# Mutating a minibinder against a clostridial HEPN domain

The target, a HEPN domain from Clostridia: MDNEKRQALSKYRMEQSEETLKAARMCLDNKLLKDCINRCYYVAFYAVKAVLAIEGTDFKRHKDAIAYFNKTYVASGKFPRDVGKLLGRLKTVREDSDYSEFYIASLEDATKQYEAACFIKNEIEKYLEENNDLKM

The starting minibinder, 71 residues in three helices: NEEREEVKEESAAIEAFLSGLTDEQLKRLIPFLDEMLRKYPFSGPDVDVIMRLGVAAERRLRRREARRAAQ

The site is mostly helical, with a basic stretch at the target's Arg81, Lys85, Arg89 and Lys91 and acidic patches at Glu95/Asp96 and Glu108/Asp109. The binder's third helix spans these, crossing the target's Gly88, Thr92 and Val93. Its first helix rests against the target's Tyr99 and Phe102, while its second helix and the following loop meet the basic end. Every structure and binding effect described here is predicted by computation rather than measured.

## 1. Positions 7, 11, 52 and 58

With alanine in place of Val7, proline in place of both Ser11 and Arg52, and arginine in place of Glu58, predicted affinity falls sharply. No reliable pose emerges. Val7 originally touches the target's Glu95 and Tyr99, Arg52 pairs with its Glu95 and Asp96, and Glu58 with its Arg89. Removing those salt bridges and putting prolines into helices could both hurt, but the effects cannot be separated.

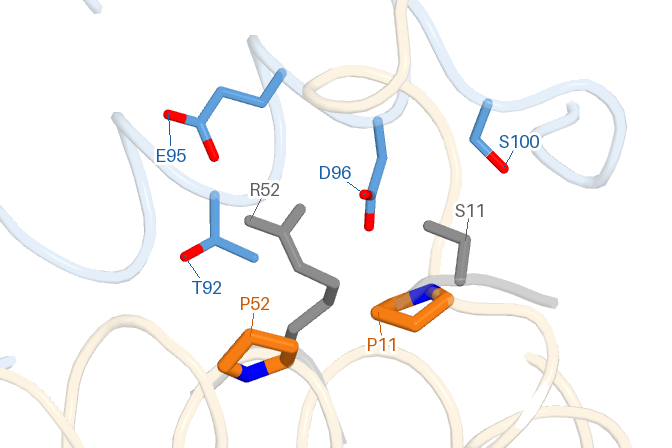
Prolines in place of Arg52 and Ser11, laid onto the earlier pose near target Thr92, Glu95, Asp96 and Ser100, with old side chains gray, new ones orange and target residues blue. Each close-up shows one of several predicted models, with close polar atoms joined by dashes; the text counts only contacts that most of the models share.

## 2. Positions 15, 42, 51 and 59

This variant has phenylalanine in place of both Glu15 and Arg59, serine in place of Phe42 and glutamate in place of Met51, and is expected to be a much weaker binder. Its placement is uncertain. All the replaced residues pack against the target in the starting design, Met51 over the target's Gly88 and its neighbours. Burying a charge there may be costly, though any of these mutations could contribute.

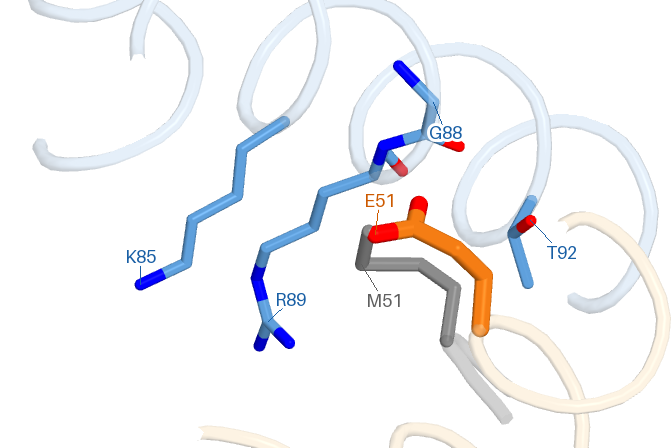
Glutamate in place of Met51, with target Lys85, Gly88, Arg89 and Thr92.

## 3. Positions 4, 42, 51 and 55

With glutamate in place of both Arg4 and Phe42, histidine in place of Met51 and phenylalanine in place of Val55, predicted affinity rises. Glu4 and His51 keep their predecessors' contacts, while Glu42 gives up the old ring's packing. Phe55 still covers the target's Arg89 and Val93 but also reaches its Tyr103 and Asp109. That broader coverage is a plausible source of the gain, although it is not isolated here. All four mutations carry forward.

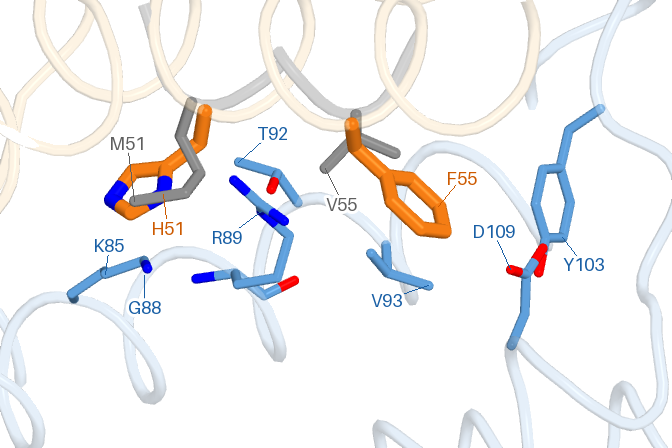
Histidine in place of Met51 and phenylalanine in place of Val55, with target Lys85, Gly88, Arg89, Thr92, Val93, Tyr103 and Asp109.

## 4. Positions 39, 43, 55 and 62

Leucine in place of Lys39, glutamate in place of both Ser43 and Arg62, and valine in place of Phe55 are expected to make a weaker binder. Position 39 stays marginal, and position 43 leaves the target's Ile66 and Ala67. Valine falls short of the target's Tyr103 and Asp109, and Glu62 trades salt bridges for a like charge beside the target's Glu108. Lost packing and repulsion may both contribute.

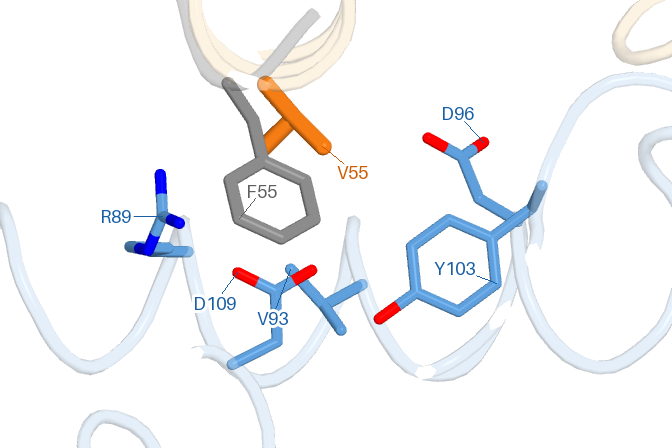
Valine in place of Phe55, with target Arg89, Val93, Asp96, Tyr103 and Asp109.

## 5. Position 55

With arginine in place of Phe55, predicted affinity falls steeply. The ring lies across the target's Arg89, Val93, Tyr103 and Asp109, whereas the variant has no dependable pose. A positive charge probably sits poorly on this partly hydrophobic surface, next to another arginine.

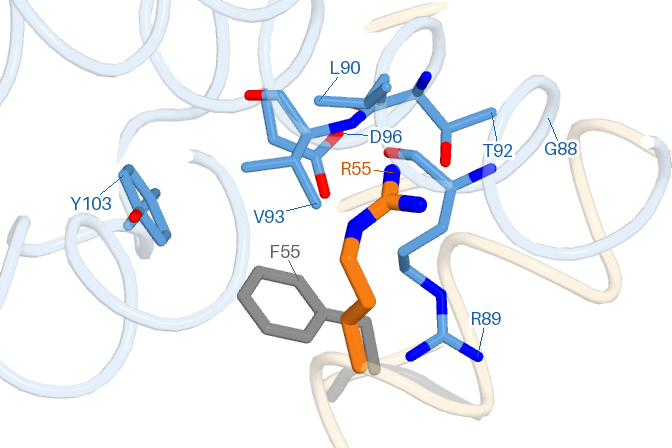
Arginine in place of Phe55, laid onto the earlier pose among target residues including Arg89, Val93 and Tyr103.

## 6. Position 54

The variant with aspartate in place of Gly54 is expected to be a much stronger binder. Glycine only grazes the target's Arg89, but aspartate forms a salt bridge with it, and binder Phe55 gains packing against the target's Thr92. The new charge pair is the likely reason, perhaps helped by removing a flexible glycine from a helix. Asp54 joins the best design so far.

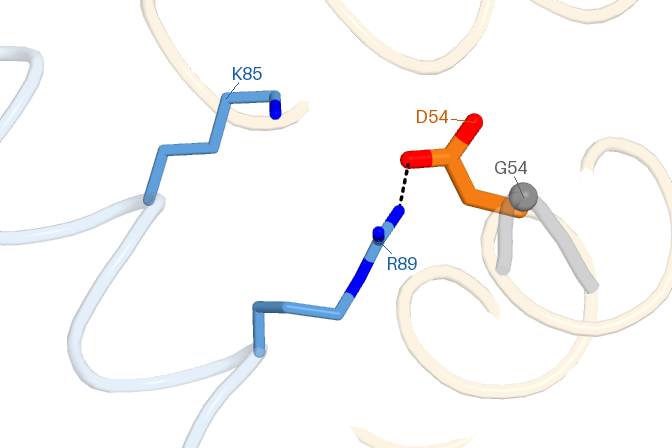
Aspartate in place of Gly54, with target Lys85 and Arg89.

## 7. Position 36

With glutamate in place of Met36, predicted affinity falls a long way. Neither residue makes lasting contact with the target, and the small shifts elsewhere explain little. Methionine may support the binder's own helical bundle, where a charge would be disruptive.

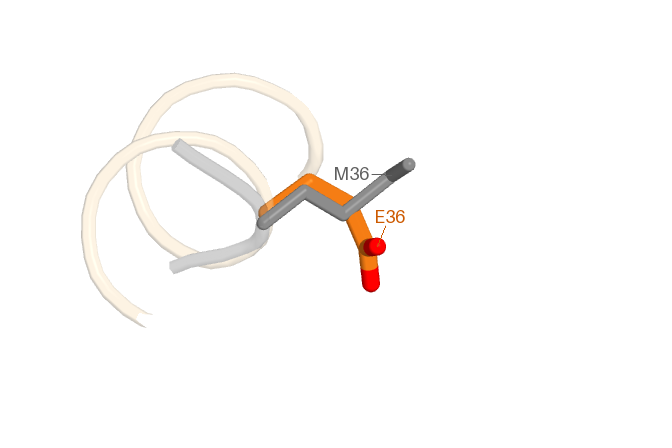
Glutamate in place of Met36, with no target residue near enough to draw.

## 8. Position 48

Glutamate in place of Asp48 is expected to give a much weaker binder. Both acids form a salt bridge with the target's Lys91, but binder Glu42 loses the target's Ala75, and Phe55 loses the target's Thr92. The extra methylene may nudge the binder out of register, so preserving a charge need not preserve the fit.

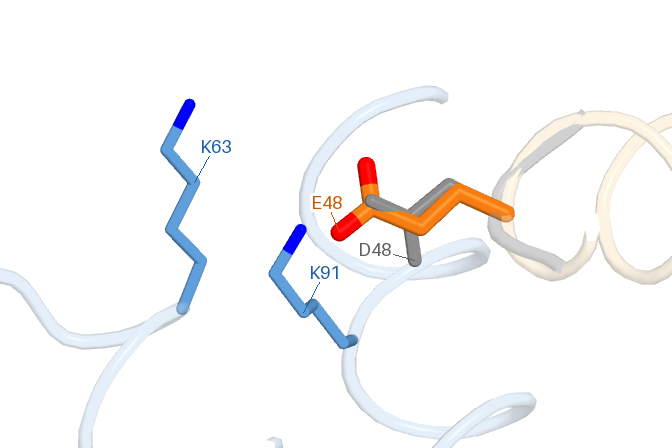
Glutamate in place of Asp48, with target Lys63 and Lys91.

## 9. Position 41

With serine in place of Pro41, predicted affinity falls sharply. Proline nestles against the target's Asn70, Val74, Ala75 and Arg81, while serine offers only a backbone hydrogen bond to Asn70. Binder Glu42 gains a salt bridge to the target's Arg81, but this apparently cannot replace the ring's packing and its stiffening of the loop.

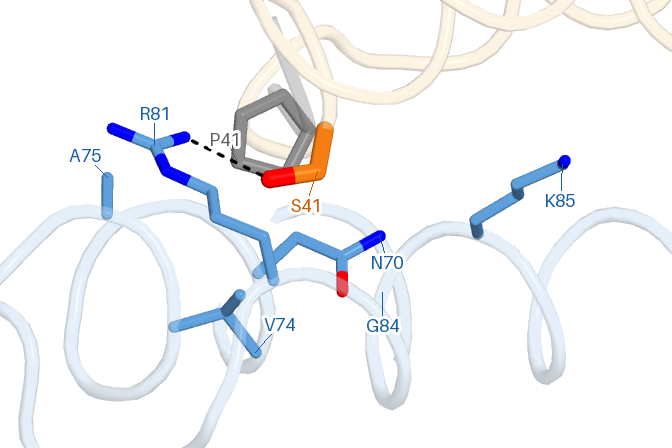
Serine in place of Pro41, with target residues including Asn70, Val74, Ala75 and Arg81.

## 10. Position 44

Proline in place of Gly44 leaves predicted affinity about the same. Neither residue steadily touches the target, and the loop seems to tolerate either backbone. The best design so far keeps glycine.

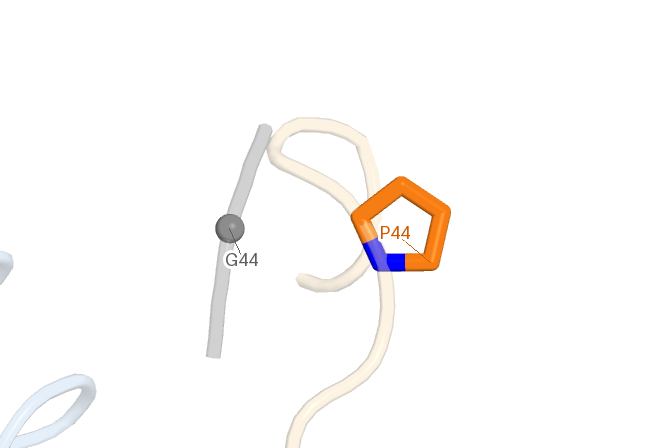
Proline in place of Gly44, with the old binder laid onto the new pose and no target residue in range.

## 11. Position 62

With glutamate in place of Arg62, now on its own, predicted affinity falls. Salt bridges to the target's Glu108 and Asp109 give way to an acid facing Glu108. This patch appears to want a positive partner, and the same reversal could account for at least part of the loss in variant 4.

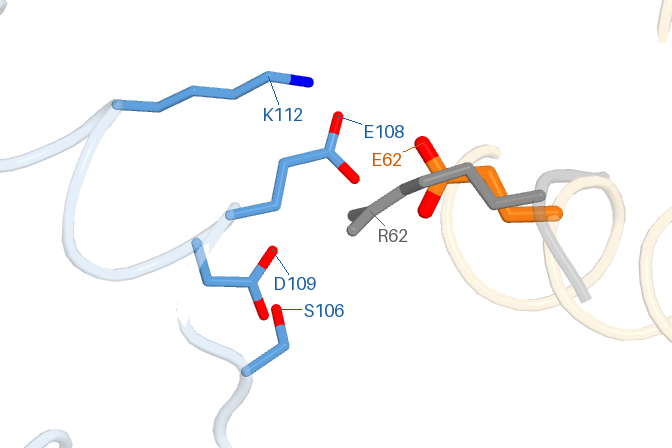
Glutamate in place of Arg62, with target Ser106, Glu108, Asp109 and Lys112.

## 12. Position 8

The variant with histidine in place of Lys8 is expected to be a far weaker binder. Lysine merely brushes the target's Tyr99 and Glu101, and histidine only Glu101, so the local contacts do not explain the drop. Distant losses, including binder Arg59's salt bridge to the target's Asp96, suggest a shift in seating.

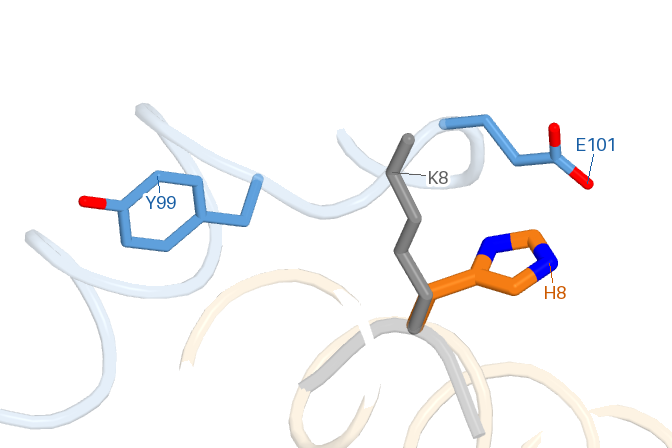
Histidine in place of Lys8, with target Tyr99 and Glu101.

## 13. Position 59

With leucine in place of Arg59, predicted affinity is essentially unchanged. Leucine gives up the salt bridge to the target's Asp96 and a hydrogen bond to its Phe102 backbone, yet still lies against its Tyr103. Packing may therefore matter more here than the polar contacts. Arg59 is retained.

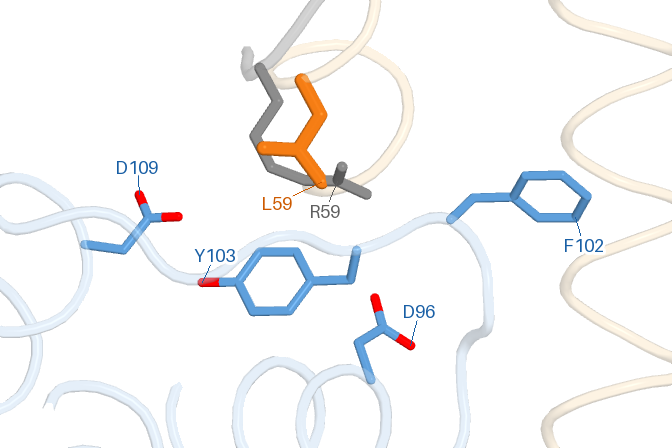
Leucine in place of Arg59, with target Asp96, Phe102, Tyr103 and Asp109.

## 14. Position 51

Methionine in place of His51 is expected to make a much weaker binder. Histidine sits against the target's Lys85 and Gly88, and the variant cannot be placed with confidence. Methionine does fit here in the starting design, so the preference presumably depends on the mutations adopted since, perhaps the nearby Asp54 and Phe55.

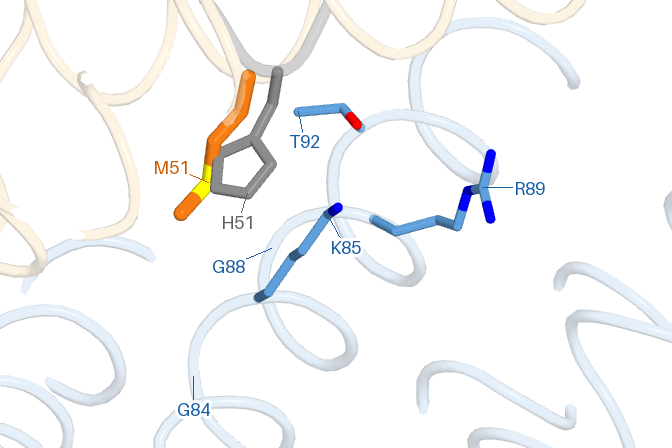
Methionine in place of His51, with target Gly84, Lys85, Gly88, Arg89 and Thr92.

## 15. Position 63

With glutamate in place of Arg63, predicted affinity rises. Neither side chain holds a contact with the target, although binder Arg52 gains packing on the target's Asp96. The benefit looks indirect: an acid may ease repulsion within this arginine-rich end of the binder's helix. Glu63 carries forward.

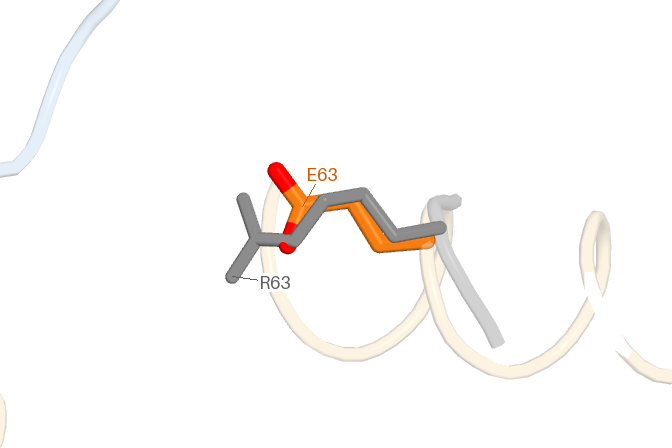
Glutamate in place of Arg63, with no target residue close enough to show.

## 16. Positions 7, 10, 41 and 55

With glutamate in place of Val7, leucine in place of Glu10, tyrosine in place of Pro41 and valine in place of Phe55, predicted affinity falls steeply. Position 7 exchanges packing on the target's Glu95, Tyr99 and Ser100 for a like charge near Glu95. Tyr41 misses the target's Val74, Val55 misses its Tyr103 and Asp109, and position 10 stays off the interface. No single mutation can be blamed.

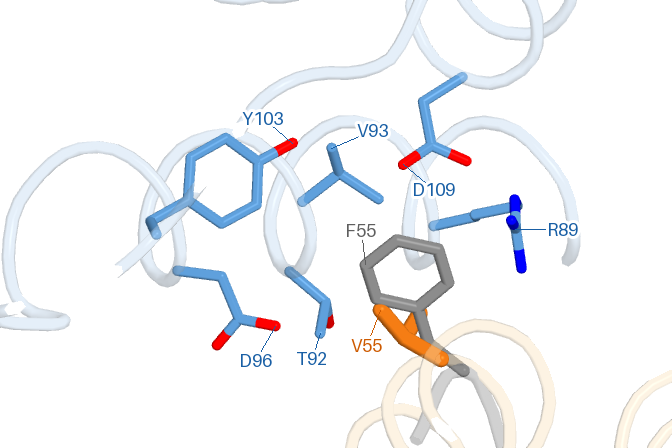
Valine in place of Phe55, with target Arg89, Thr92, Val93, Asp96, Tyr103 and Asp109.

## 17. Position 62

The variant with glycine in place of Arg62 is expected to be a far weaker binder. Arginine's salt bridges to the target's Glu108 and Asp109 disappear, along with its packing on Glu108. Glycine introduces no repulsion, so the loss probably reflects those missing contacts, possibly compounded by a less stable helix.

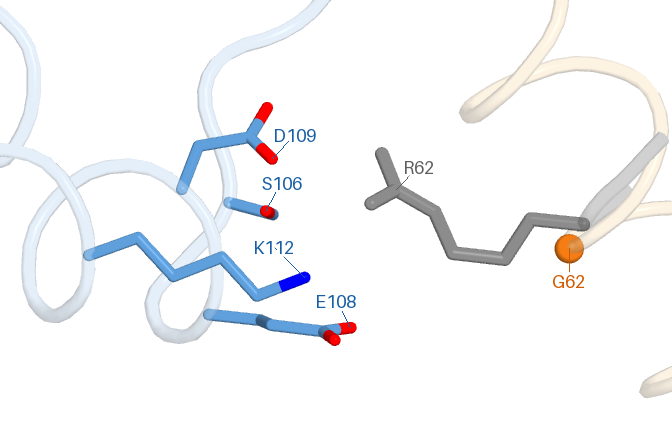
Glycine in place of Arg62, with target Ser106, Glu108, Asp109 and Lys112.

## What this target wants from a binder

The best design overall is variant 15, which carries Glu4, Glu42, His51, Asp54, Phe55 and Glu63. Its interface is confidently modelled, and it is expected to be a much stronger binder than the starting design.

Its sequence: NEEEEEVKEESAAIEAFLSGLTDEQLKRLIPFLDEMLRKYPESGPDVDVIHRLDFAAERRLREREARRAAQ

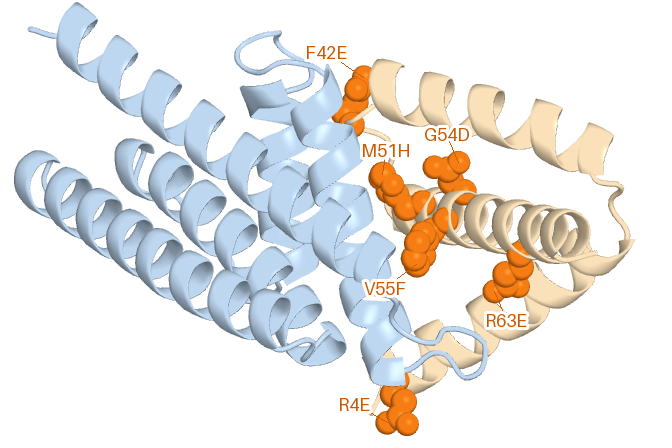
The final complex, with the target pale blue, the binder pale orange and side chains that differ from the start as orange spheres.

The predictions favor a third helix that follows the target's changing charge. That means short acids at binder positions 48 and 54, facing the target's Lys91 and Arg89, and arginine at 62, facing its Glu108 and Asp109. Binder Arg52 and Glu58 fit the same pattern, though neither is tested alone. Among these charges, the preferred packing comes from histidine at 51, in this setting, and phenylalanine at 55, reaching from the target's Val93 to its Tyr103. Position 59 accepts arginine or leucine.

Elsewhere in the binder, the predictions favor proline at 41 and, less certainly, valine at 7. Met36, Lys8 and Glu63 are preferred to the alternatives tried despite having little or no target contact. The changes to avoid are arginine at 55, an acid or glycine at 62, a longer acid at 48 and, probably, prolines within the contacting helices.